The target is the DUF1376 domain-containing protein from Candidatus Liberibacter solanacearum.

Target sequence: MVNNRPWYKRYPADFISGVLELTLEQKGAYSIIIDLMYDRGGALPDNDKYIAGVCGCSIRKWRSIRIVLEKANKIFSKEGIFIIIALKKR

Starting nanobody, numbered sequentially like the target: EVQLVESGGGVVQPGGSLRLSCVASRINYILKIMAWYRQTPGNQRDWLATIFLGAPPSYADSVKGRFTVSRDNAKNTVYLQMNSLRPEDTALYYCRDVIYDYWGQGTLVTVSS

In silico complex, binder last:
Amino acid sequence: MVNNRPWYKRYPADFISGVLELTLEQKGAYSIIIDLMYDRGGALPDNDKYIAGVCGCSIRKWRSIRIVLEKANKIFSKEGIFIIIALKKR
Amino acid sequence: EVQLVESGGGVVQPGGSLRLSCVASRINYILKIMAWYRQTPGNQRDWLATIFLGAPPSYADSVKGRFTVSRDNAKNTVYLQMNSLRPEDTALYYCRDVIYDYWGQGTLVTVSS
Repeated sequence: MVNNRPWYKRYPADFISGVLELTLEQKGAYSIIIDLMYDRGGALPDNDKYIAGVCGCSIRKWRSIRIVLEKANKIFSKEGIFIIIALKKR
Repeated sequence: EVQLVESGGGVVQPGGSLRLSCVASRINYILKIMAWYRQTPGNQRDWLATIFLGAPPSYADSVKGRFTVSRDNAKNTVYLQMNSLRPEDTALYYCRDVIYDYWGQGTLVTVSS
């Protein structure tokens, strides 16, 4: 039997503080990719078409958002996987 | 404790094909993110492919189009289908459970001309 209802802990004050400098669409995309990561077993595939589809935007729009999120140290890509830095403990 | 065991390596001529298997034993969870790497003596491990549960796999440029990763969840197994093999593909091939950072012992692939 497999439990397909993953969940994760989020502290609202920490999340809000970490995204204050993002635009509305950047905040929205970031929130979605966090949920997508947990839904996919703890890692987000580095596939621009796939992520743009889940976010409901063009690939070009997603790529522009991706650049901002990478520059803000919210995500980075390694070995075909996006890693969400703000959710990792040091 | 979980053990990953690679198999299917061997000696093959250039242009040939091999299918590698990675079987997880003593596992009490579903494999979610698995990856394949290879290594030659004195070099770092090179990432080849990552396979996800419910999402498209990713490939390194060096193997894209020649290698295909797949999985059989009922058998706790992932596969690496290697086609159009070249002498530079000669290496020790490893699978990895990316979430828990478990590695297998490797299976040797030799592509000899």

All structures and binding outcomes here are computed predictions, and none comes from an experiment.

## Design 1

With the starting nanobody as the reference, what does K32N in CDR1 do?

Computed binding goes down. The binder's K32 makes no steady contact with the target, yet with asparagine there the nanobody cannot be placed reliably. The contacts do not explain this, and the reference stands.

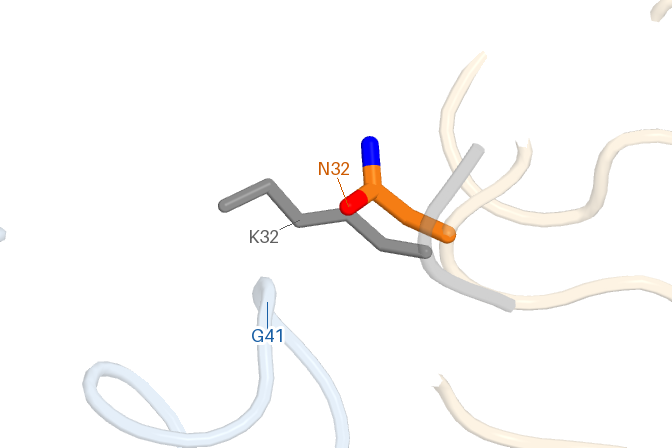
K32N near target G41, laid onto the reference pose, with the old side chain gray, the new one orange and target residues blue. Only one of the repeated predictions is pictured each time, with dashes for its possible hydrogen bonds; the discussion ignores those that don't recur across predictions.

## Design 2

How does G54M in CDR2 compare with the reference?

It is expected to be a weaker binder. The backbone of the binder's G54 hydrogen-bonds to target R40, whereas the methionine design has no dependable binding position. Glycine takes little room and allows unusual backbone angles, either of which may matter here. G54 stays.

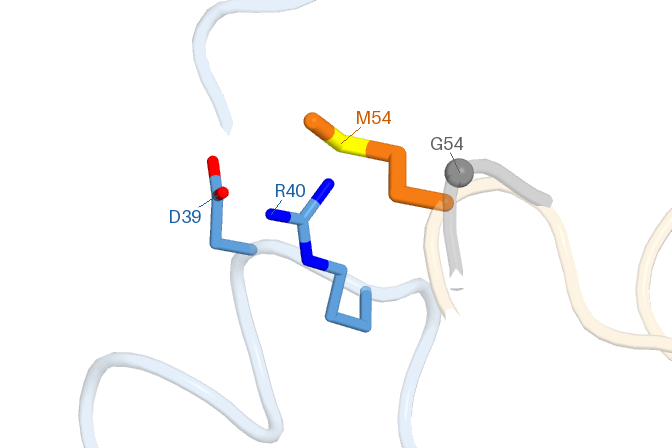
G54M laid onto the reference pose, beside target D39 and R40.

## Design 3

What follows from R96S in CDR3?

Computed binding drops. The binder's R96 forms a salt bridge with E79 in a target loop, and with serine the complex becomes uncertain. A short, neutral side chain probably cannot replace arginine's reach and positive charge, so R96 is kept.

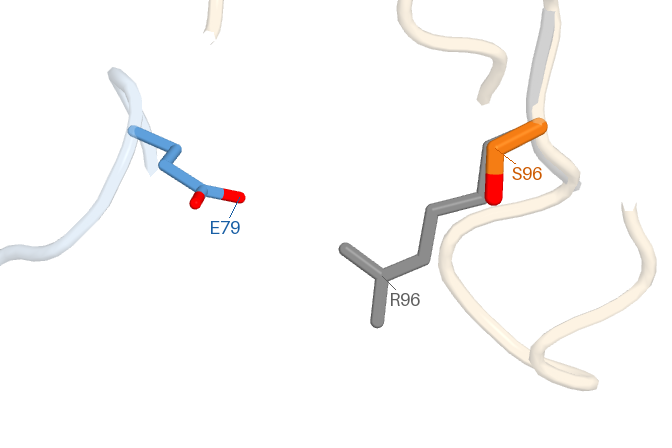
R96S laid onto the reference pose, with target E79.

## Design 4

Which way does S58T in CDR2 move the prediction?

Computed binding goes up. The binder's S58 rests against target G80 and hydrogen-bonds to its backbone. Threonine does both and also packs against target P45, plausibly through its extra methyl group. Elsewhere, binder I99 gains contact with target G42, while binder T50 loses its bond to the backbone of target E79. This design becomes the reference.

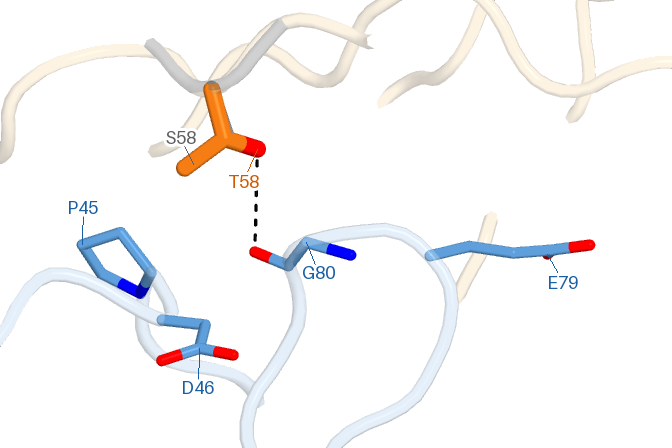
S58T with target P45, D46, E79 and G80.

## Design 5

What happens when A55V+T58N+Y100R alters both CDR2 and CDR3?

The result is expected to be a stronger binder. The binder's V55 keeps alanine's contacts with target P45 and Y50 and extends to N47. Its N58 gives up P45 but hydrogen-bonds to the backbone of target D46 as well as G80. Neither residue at binder position 100 touches the target steadily.

Elsewhere, binder L53 takes over from G54 in bonding to target R40, binder T50 regains its bond to target E79, and binder I99 reaches target A43. Binder F52 leaves target A43 and L44. This comparison cannot divide the credit, and all three changes enter the reference.

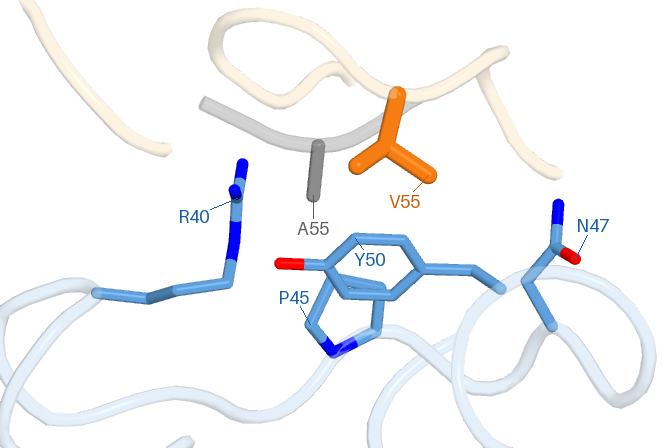
A55V with target R40, P45, N47 and Y50.

## Design 6

How does V55G+N58R+I99N, in CDR2 and CDR3, fare?

Computed binding falls sharply, and no trustworthy arrangement of the complex emerges. Glycine removes the binder side chain that covered target P45, N47 and Y50. Arginine is much longer than the asparagine that bonded to target D46 and G80. At binder position 99, a polar group replaces the isoleucine lying along target G41, G42 and A43. Any of these could be responsible, and none is kept.

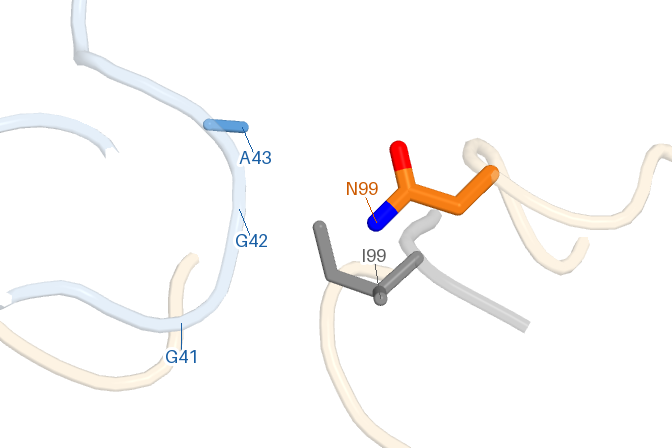
I99N with target G41, G42 and A43.

## Design 7

What is predicted for I33L+V55I+V98G, with a change in each CDR?

This is expected to be a weaker binder than the reference. The binder's I55 touches the same target residues as valine did, but L33 shifts from target A43 to I81, and G98 loses valine's contact with I81. Binder F52 picks up target A43 and L44, while binder W47 and N58 lose their packing and hydrogen bond, respectively, at target G80. Binder I99 also leaves target G42. The cost cannot be assigned to one change, and the reference holds.

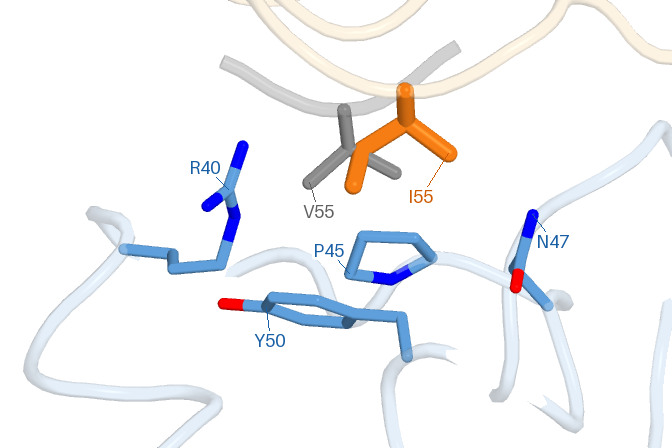
V55I with target R40, P45, N47 and Y50.

## Design 8

What does V55A do on its own?

Computed binding goes down. Alanine at this CDR2 position still touches target P45 and Y50 but no longer reaches N47. Binder L53 also loses its bond to target R40, and binder I99 its contact with target A43. Valine's extra bulk appears to fill this patch better and may steady the loop, so V55 remains.

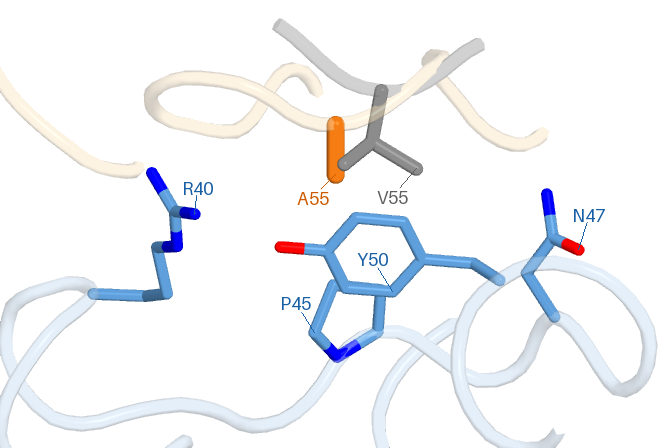
V55A with target R40, P45, N47 and Y50.

## Design 9

Where does F52Q+V98W+I99F, in CDR2 and CDR3, leave the binder?

It is expected to be a much weaker binder. The binder's Q52 still lies against target P45 and I81, but puts a polar amide where an aromatic ring met nonpolar side chains. Its W98 keeps target I81, adds I83 and hydrogen-bonds to E79, whereas F99 only grazes target G42 in place of isoleucine's run from G41 to A43.

Binder V55 also loses target N47, binder W47 leaves target G80, and binder N58 no longer bonds to G80. Tryptophan's new contacts apparently do not offset the losses, and the set is dropped.

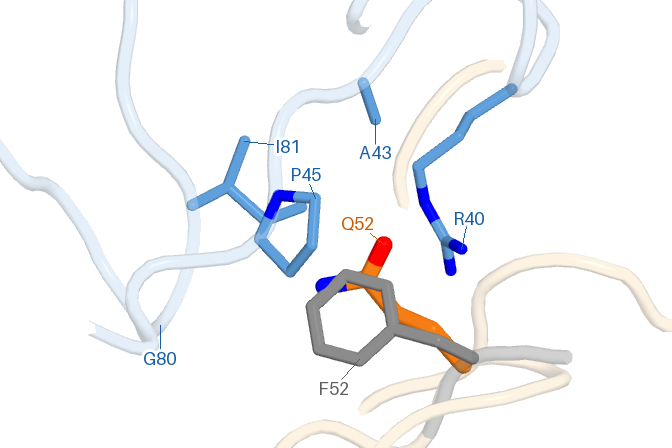
F52Q with target R40, A43, P45, G80 and I81.

## Design 10

What is the effect of N58T alone?

Computed binding goes down steeply. Threonine touches target P45 and keeps the bond to G80, but lacks asparagine's bond to the D46 backbone. Although binder F52 gains target L44, binder T50, L53 and V55 lose their links to target E79, R40 and N47, respectively. Threonine outranked serine in design 4, but asparagine's amide seems to suit this spot better still, perhaps because it reaches D46. N58 stays.

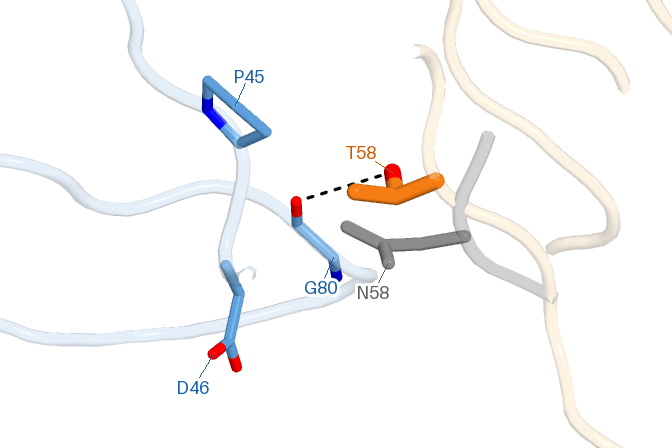
N58T with target P45, D46 and G80.

## Design 11

How does the prediction respond to I33V in CDR1?

Computed binding rises. Valine packs against target A43 just as isoleucine did, with one carbon fewer. Binder N58 loses its bond to target G80, and binder I99 slips off target G42 and A43. The smaller side chain may fit more comfortably, but the contacts do not account for the gain. This design is the new reference.

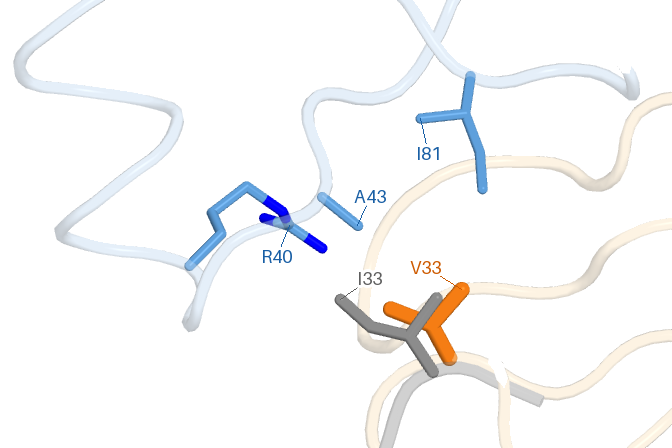
I33V with target R40, A43 and I81.

## Design 12

What comes of R96T in CDR3?

A far weaker binder is expected. The salt bridge from binder R96 to target E79 disappears, and threonine makes no lasting contact in its place. Together with the serine result, this suggests that a small hydroxyl side chain cannot stand in for the long, positive one. The reference keeps arginine.

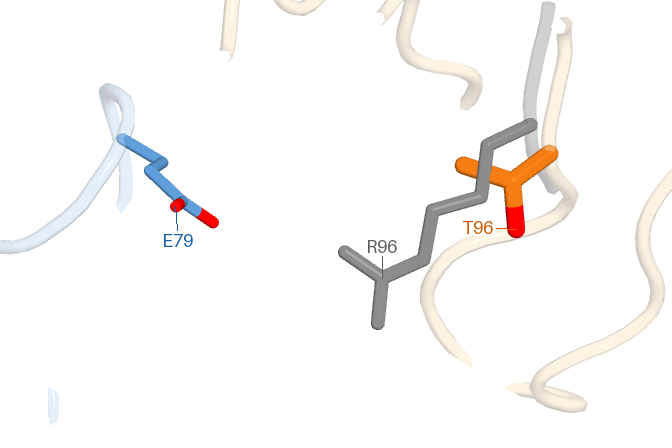
R96T with target E79.

## Design 13

How does L53N+P56R+N58S, all within CDR2, compare?

Computed binding declines. The binder's N53 retains the backbone hydrogen bond to target R40, and R56 merely brushes target N47, as proline did. Binder S58 only skims target D46 and G80, where asparagine bonded to the first and packed against the second. That loss fits design 10, though the other two changes may contribute. The reference is unchanged.

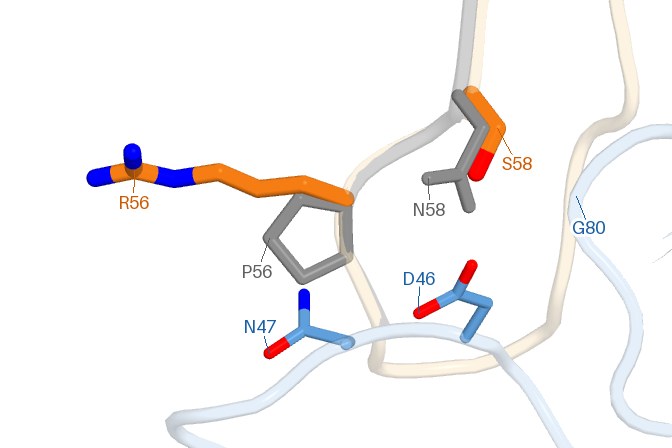
N58S and P56R with target D46, N47 and G80.

## Design 14

What does I30P+V33I+V55A, in CDR1 and CDR2, bring?

It is expected to be a considerably weaker binder. Binder position 30 has no steady target contact before or after, I33 touches target A43 as valine did, and A55 loses target N47. Binder N58 regains its bond to target G80, but binder L53 and I99 lose target R40 and G41, respectively. Isoleucine at 33 and alanine at 55 each ranked below valine in single comparisons, so both probably contribute, while proline's share is unknown. None is carried forward.

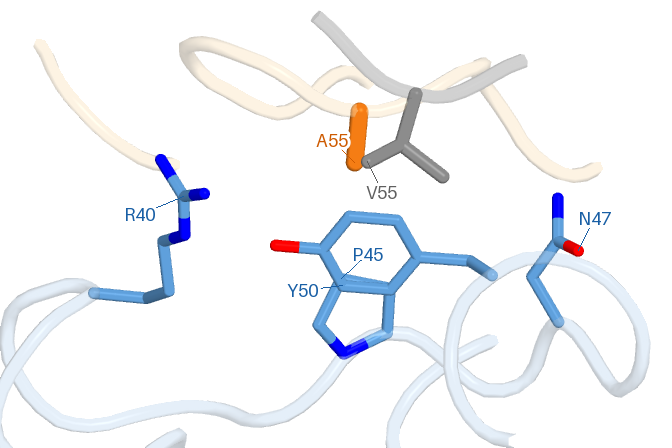
V55A with target R40, P45, N47 and Y50.

## Design 15

What happens with T50I+F52W+I99D, in CDR2 and CDR3?

Computed binding drops a long way, and the nanobody's placement becomes unreliable. Isoleucine lacks the hydroxyl of binder T50, which bonded to the backbone of target E79. Tryptophan may crowd the space that binder F52 filled against target P45 and I81, and aspartate brings a charge to where binder I99 lay against target G41. These possibilities cannot be separated, and the reference stands.

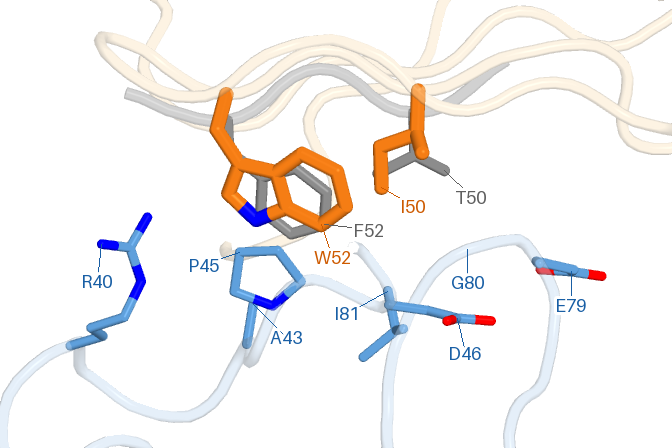
F52W and T50I with target R40, A43, P45, D46, E79, G80 and I81.

## Design 16

What difference does I99V in CDR3 make?

Computed binding stays about the same. The binder's contact at this position moves from target G41 to G42. Binder W47 and N58 gain hydrogen bonds to the backbone of target E79 and G80, respectively, while binder T50 stops packing against target I81. Either branched, nonpolar side chain seems adequate beside this loop, and the reference keeps isoleucine.

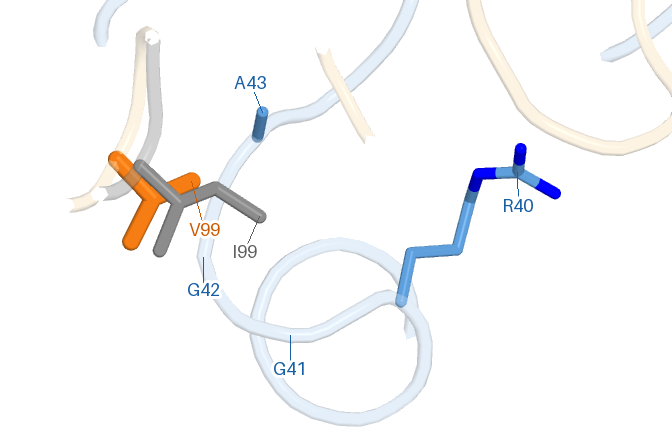
I99V with target R40, G41, G42 and A43.

## What the predictions favor

Design 11 is the best overall, differing from the start by I33V+A55V+S58N+Y100R. It is expected to be a much stronger binder than the starting nanobody, although its modelled interface is only moderately confident.

Final sequence: EVQLVESGGGVVQPGGSLRLSCVASRINYILKVMAWYRQTPGNQRDWLATIFLGVPPNYADSVKGRFTVSRDNAKNTVYLQMNSLRPEDTALYYCRDVIRDYWGQGTLVTVSS

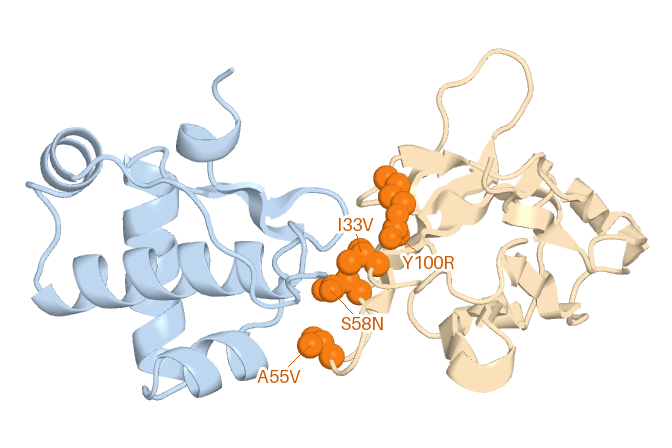
The whole final complex, with the target pale blue, the binder pale orange and the side chains that differ from the start as orange spheres.

Around target E79, the predictions favor a long, positive side chain at binder position 96, where arginine forms a salt bridge. Binder T50 and framework Y37 add hydrogen bonds to E79, and framework W47 packs against it and target G80, though none of these three was changed alone.

Across target P45, N47 and Y50, they favor a branched, nonpolar valine at binder position 55. Beside it, asparagine at 58 reaches the backbone of target D46. The best design also keeps binder F52 against target P45 and I81, and glycine at 54 next to the L53 backbone that bonds to target R40. Along target G41 to A43, modest nonpolar side chains suit the binder: valine at 33, and isoleucine or valine at 99.

The changes to avoid are serine or threonine at binder position 96, methionine at 54, alanine at 55, threonine in place of N58, and asparagine at 32 despite that position's lack of steady contact. Polar or bulkier replacements at 52 and 99 also accompany lower computed binding, but only in combinations, so their individual effects remain uncertain.